Designing an antibody against a DUF4286 protein

A binder for this site has to read a mixed surface, where acids and bases sit among polar and hydrophobic side chains, mostly on helices. Covering such groups displaces water, so the binder must offer suitable partners in return. The target is a DUF4286 domain-containing protein from Bacteroidota, and the sequence may be just one domain of it.

Target: MILYNVTVSLDENIEADWLQWMKEDHIPKVMDTGMFVDRKIFKLLSHEQEGAITYAIQYFADSINHIHEYQEKYAEALQAQHTEKFKDKFVAFRTMLEHVD

Starting antibody Fv: VH: QVQLVQSGAEVKKPGASVKVSCKGSGYSLNKVAIHWVRQAPGQRLEWIGEIHPGVGLEKYNQKFKGRVTLTVDISASTAYMELSSLRSEDTAVYYCARIDPSTDIIGLAIWGQGTLVTVSS VL: DVVMTQSPLSLPVTPGEPASISCRSSQSVLDSNGYTWLNWYLQKPGQSPQLLIYGVSDRASGVPDRFSGSGSGTDFTLKISRVEAEDVGVYYCMQDLKVPYTFGQGTKVEIK

Structure prediction before any mutation:
Amino acid sequence: MILYNVTVSLDENIEADWLQWMKEDHIPKVMDTGMFVDRKIFKLLSHEQEGAITYAIQYFADSINHIHEYQEKYAEALQAQHTEKFKDKFVAFRTMLEHVD
Amino acid sequence: QVQLVQSGAEVKKPGASVKVSCKGSGYSLNKVAIHWVRQAPGQRLEWIGEIHPGVGLEKYNQKFKGRVTLTVDISASTAYMELSSLRSEDTAVYYCARIDPSTDIIGLAIWGQGTLVTVSS
Amino acid sequence: DVVMTQSPLSLPVTPGEPASISCRSSQSVLDSNGYTWLNWYLQKPGQSPQLLIYGVSDRASGVPDRFSGSGSGTDFTLKISRVEAEDVGVYYCMQDLKVPYTFGQGTKVEIK
């Protein structure tokens, strides 16, 4: 099991619109690539920076190869949709983690 | 089992169009890119394009852009390739193919049986 | 377009002996994440292509371990450690990184 983790730091004034769009549109489209078997979204609670809100969107894949396919074939188009909608109001970081227990 | 079953052989005249179907079973077509590949007699395999209906993504070999249209009917679990303005050089066996996302294999592991399209005057 | 060039184009073999097929790409097929998008297919007489190797060296399901792939950069090799009669057909390398995805010319393996 491989976790494709997307950490997104948002301007706090877009949180409600961003979360609704993520749940109703963007996350479903990422899941519709067929590369991930599950997803979870978490709000970071230990971070108290004024004007910024952080979320982790976790996509679970059965193999690193599915993440290779996603990143090479689909990720650019899907990331562009996110950027186009929320331009200059977020930063994002992506990491890959292997489940070890 | 995951299978791709294609429509039967076709004979066409130059200038006509052909629409080849590729019916999938054992997996939803909306979560899979379907690729189209052809092979003219005695020639190498040639990639035509791909369509992923779940992402809304289409990619075409520029050699065929303007003449090829890829579609998917999700409710019928069927992908289509339509090639217009046929020439004798379009005589080939046409294949649909896809990855098998139930495995870690990301090469084209699942192929249809092929559809012979003959273009002759 | 990425041009895939195979050598030899014809390969008569004696059963039980090794075989080796070379493939060169005109450009790197390594992506920015370290995955190399190089595949090998076998097309047996009268059949659809079947995937043998993906990612340079990984065998597809049900492919015997006598098939092995190797290489890096733009130079790749498919080896068959002991050729069997069922291995006859045309072998193609293929890249699926850069559109249009492209195949080599094919190497026809025949029993002498």

All structures here are models, and every effect on binding is computed from them rather than measured. Numbering is sequential along each chain. Antibody residues are marked VH or VL, and each variant is compared with the working design, the best so far.

Problem: What happens with VH T103V in CDR-H3 and VL Y54H in the framework?

Solution: Computed binding goes down. VH T103 forms a backbone hydrogen bond to target H66, which valine only grazes, and VH I99 loses contact with target E69. VL position 54 stays peripheral, but the two mutations' effects cannot be separated.

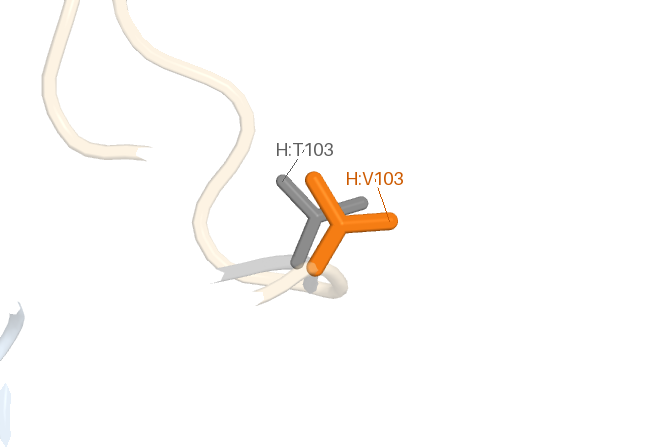
VH T103V, with the old side chain gray and the new one orange; target residues, blue in close-ups, are too distant to appear here. The close-ups each come from a single predicted structure, whose polar contacts are dashed; only those that persist from model to model count as bonds in the text.

Problem: How does VL D96E, a longer acid in CDR-L3, fare?

Solution: Predicted binding is far weaker. The aspartate's backbone hydrogen-bonds to target K73. The glutamate variant cannot be placed reliably on the target, so its contacts offer no explanation.

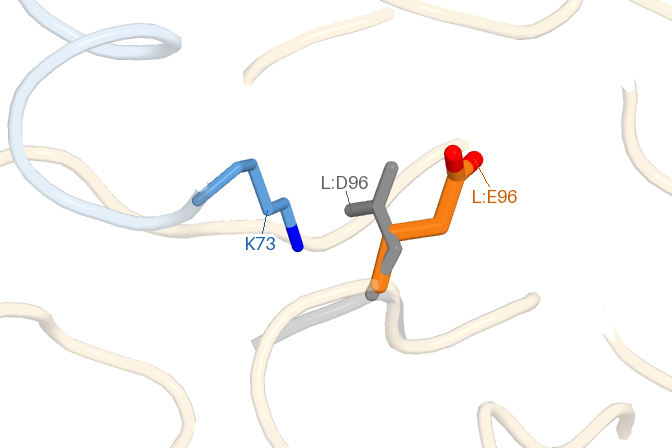
VL D96E with target K73.

Problem: What does VH H52W do in CDR-H2?

Solution: It scores below the working design. Histidine lies against target T33 and Y74 and hydrogen-bonds to the T33 backbone. Tryptophan also reaches target K29, D32 and L78, but the bond shifts to the D32 backbone, and VH V55 loses target T33. The larger ring may disturb an already close fit.

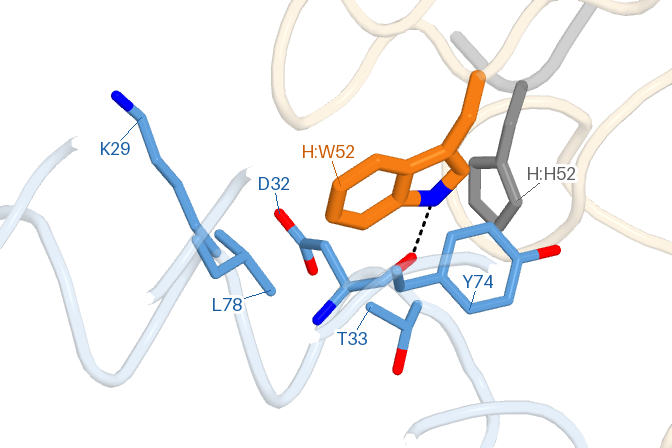
VH H52W with target K29, D32, T33, Y74 and L78.

Problem: What follows from VH K31N in CDR-H1?

Solution: It is predicted to be deleterious. Lysine rests against target D32, whereas asparagine hydrogen-bonds to that residue's backbone. Removing a positive charge beside an acid probably costs more than the bond returns, and VH P101 also loses its hydrogen bond to target H66.

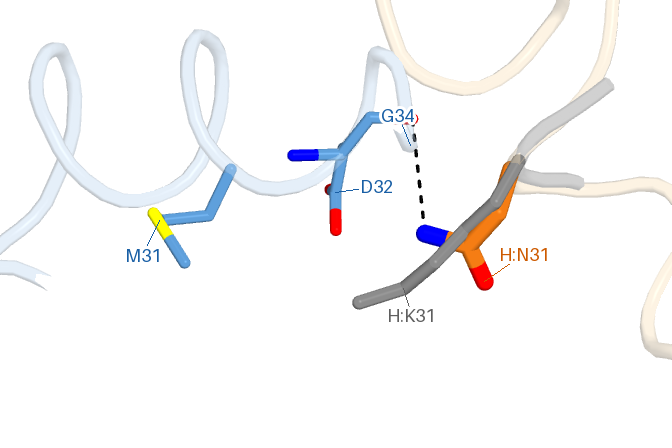
VH K31N with target M31, D32 and G34.

Problem: What about VH N30K in CDR-H1 together with VH P53A in CDR-H2?

Solution: Computed binding goes up, and both mutations enter the working design. The asparagine hardly reaches target D32, but lysine lies against it and forms a salt bridge. That pairing plausibly outweighs contacts lost at target H66 and E69. VH position 53 has no lasting target contact either way, though replacing a rigid proline could also contribute.

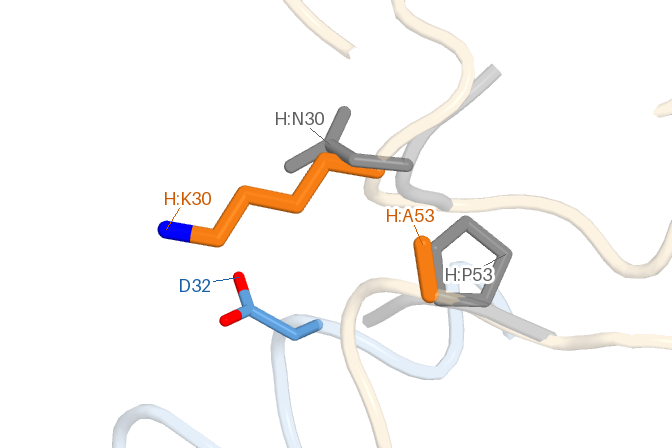
VH N30K and VH P53A with target D32.

Problem: How do VL Y35R in CDR-L1 and VL D96I in CDR-L3 perform together?

Solution: They score far below the working design. Arginine keeps tyrosine's contact with target H68 and adds N65, while isoleucine retains the backbone bond to target K73. These contacts do not explain the drop. Together with VL D96E, the result suggests that aspartate's size and charge both matter, though the arginine may be responsible here.

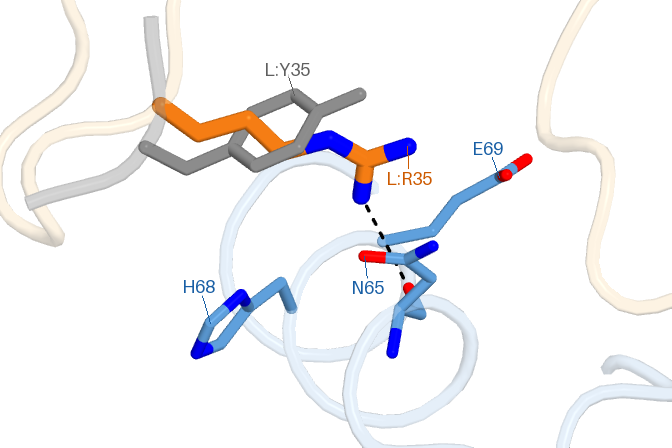
VL Y35R with target N65, H68 and E69.

Problem: What is the effect of VH A109L in CDR-H3?

Solution: Predicted binding is stronger, and the mutation is kept. Neither residue makes sustained contact with the target. Elsewhere, VH I99 regains target E69, VH P101 meets target M35, and VH K59 hydrogen-bonds to the backbone of target K73. The larger side chain may act indirectly by bracing the loop.

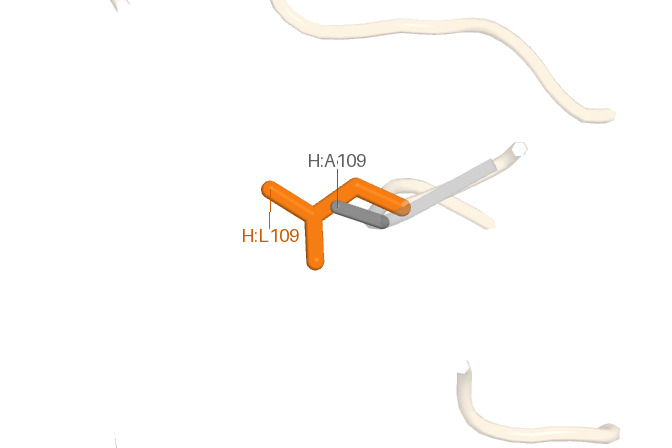
VH A109L, with no target residue near enough to show.

Problem: How does VH V55Y fare in CDR-H2?

Solution: Computed binding goes down sharply. Valine sits against target T33 and L78. Tyrosine keeps both and adds contact with target Y74, including a hydrogen bond to its backbone. However, the VH K30 salt bridge and VH K59 hydrogen bond disappear, suggesting that the ring pushes neighbouring contacts out of place.

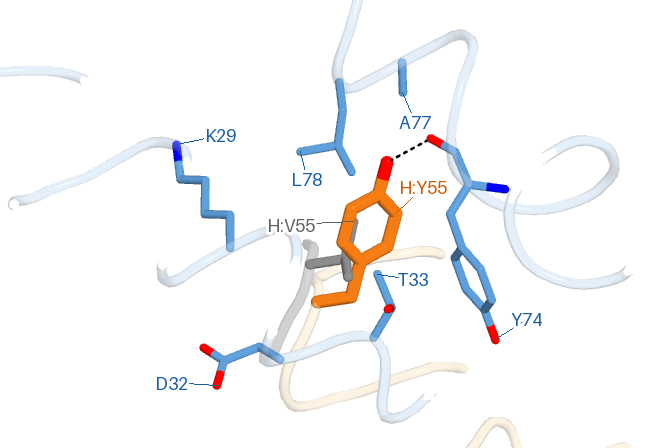
VH V55Y with target K29, D32, T33, Y74, A77 and L78.

Problem: What comes of pairing VL N33I in CDR-L1 with VL L97R in CDR-L3?

Solution: The pair is predicted to be neutral and is not kept. Isoleucine trades asparagine's hydrogen bond to target Q71 for contact with H68 and M96. Arginine preserves leucine's contact with target E72 and adds a salt bridge. Gains and losses may cancel, or both effects may be small.

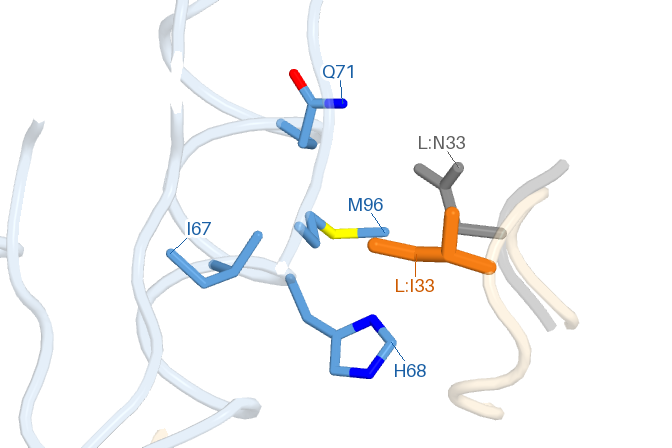
VL N33I with target I67, H68, Q71 and M96.

Problem: What does VL Y101R do in CDR-L3?

Solution: It scores about level with the working design, so tyrosine stays. Arginine still lies against target K73, but brings a like charge close. A new salt bridge between VL D96 and target K73 may help offset the repulsion.

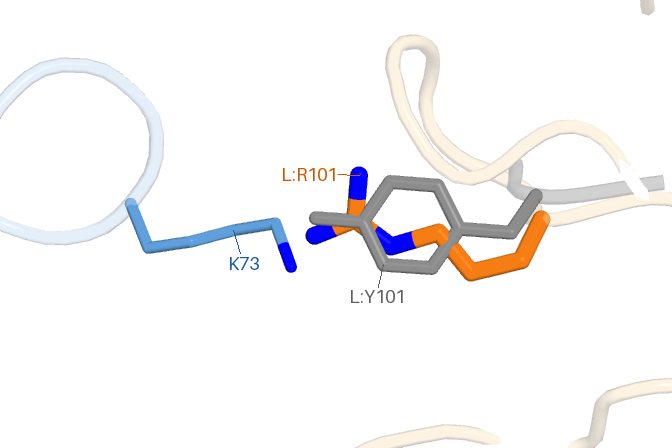
VL Y101R with target K73.

Problem: What happens with VL D31S in CDR-L1?

Solution: It is predicted to be beneficial and joins the working design. Aspartate holds a negative charge near target E72, while the small, neutral serine only brushes it. Relief of repulsion is the likely reason. Nearby, VL N33 also gains packing and a hydrogen bond with target H68.

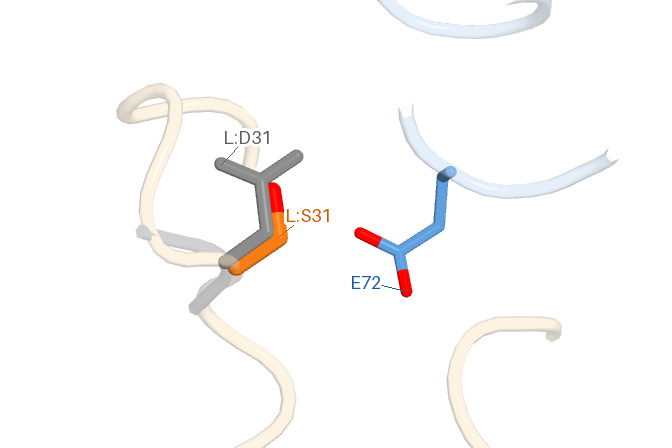
VL D31S with target E72.

Problem: How does VL Y101K compare in CDR-L3?

Solution: Predicted binding is weaker. Like arginine, lysine puts positive charge near target K73, but it fails to preserve tyrosine's packing. VL D96 again gains a salt bridge to target K73, this time losing its backbone bond. A flat group, as in tyrosine or arginine, may suit this position better.

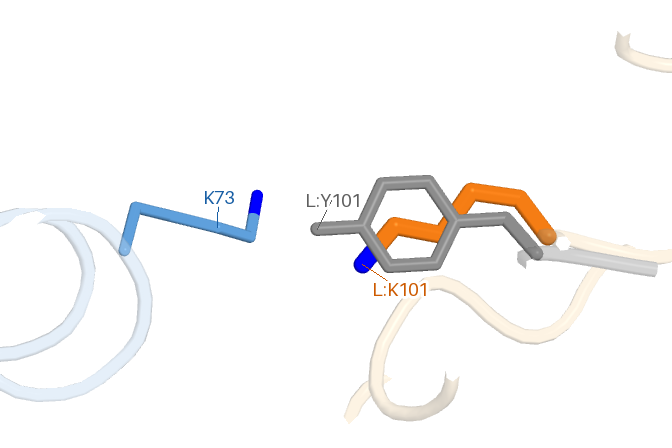
VL Y101K with target K73.

Problem: What follows from VL N33S in CDR-L1?

Solution: It is predicted to be harmless, with no clear gain, so asparagine stays. Serine keeps the hydrogen bond to target H68 but gives up the packing there and the bond to target Q71. Those contacts appear dispensable.

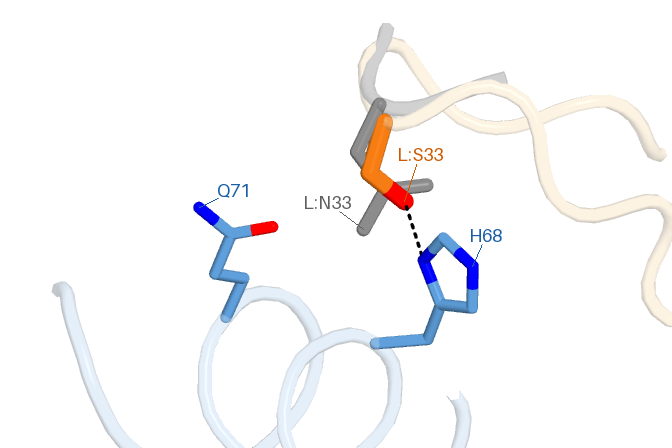
VL N33S with target H68 and Q71.

Problem: What about VH Y27R in CDR-H1 with VL Y54L in the framework?

Solution: The combination is predicted to be very harmful. VH Y27 skims target G34, and arginine finds no stable partner. VL position 54 remains marginal to target N65. Elsewhere, contacts with target M35, E69 and H68 are lost, so one or both tyrosines may support the binding loops.

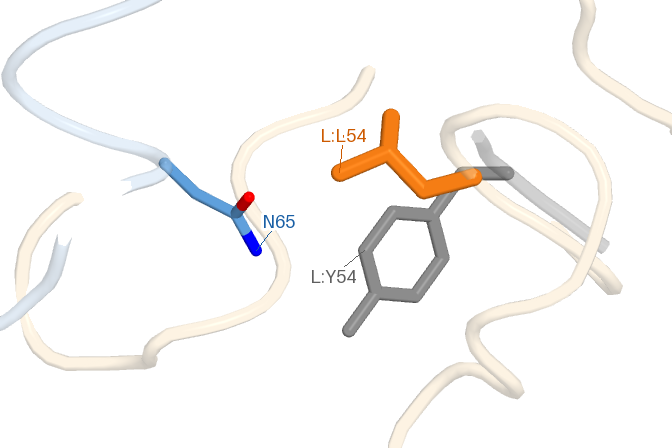
VL Y54L with target N65.

Problem: What is the effect of VH I106G in CDR-H3?

Solution: Computed binding goes down steeply. Isoleucine leans on target N65, and glycine has no side chain to do so. The backbone bond from VH D104 to target N65 also vanishes, perhaps because glycine loosens the loop.

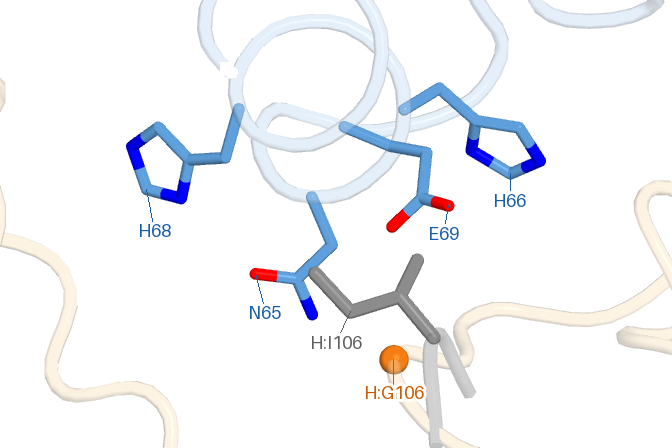
VH I106G with target N65, H66, H68 and E69.

The best design overall carries VH N30K, VH P53A, VH A109L and VL D31S. Its predicted binding is far stronger than the starting antibody's, and its interface is modelled with confidence.

Final design: VH: QVQLVQSGAEVKKPGASVKVSCKGSGYSLKKVAIHWVRQAPGQRLEWIGEIHAGVGLEKYNQKFKGRVTLTVDISASTAYMELSSLRSEDTAVYYCARIDPSTDIIGLLIWGQGTLVTVSS VL: DVVMTQSPLSLPVTPGEPASISCRSSQSVLSSNGYTWLNWYLQKPGQSPQLLIYGVSDRASGVPDRFSGSGSGTDFTLKISRVEAEDVGVYYCMQDLKVPYTFGQGTKVEIK

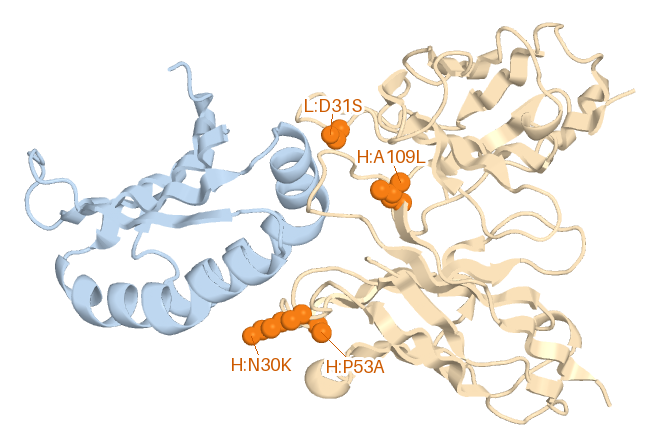
The final complex, with the target pale blue, the antibody pale orange and side chains that differ from the start as orange spheres.

The predictions favor lysines at VH 30 and 31 beside target D32, and a small neutral residue at VL 31 near target E72. Around target T33, Y74 and L78, they prefer VH H52 and V55 to bulkier aromatics. In CDR-H3, they favor backbone bonds to target N65 and H66, hydrophobic VH I106 against target N65, and a supporting leucine at VH 109.

In the models, aromatic VL Y35 and W37 cover the target helix around H68, while target K73 is best served by VL D96 and by tyrosine or arginine at VL 101. VL 33 appears tolerant. The predictions argue against uncompensated like charges, glycine at VH 106, replacing the peripheral tyrosines together, and bulk that gains local contacts at its neighbours' expense.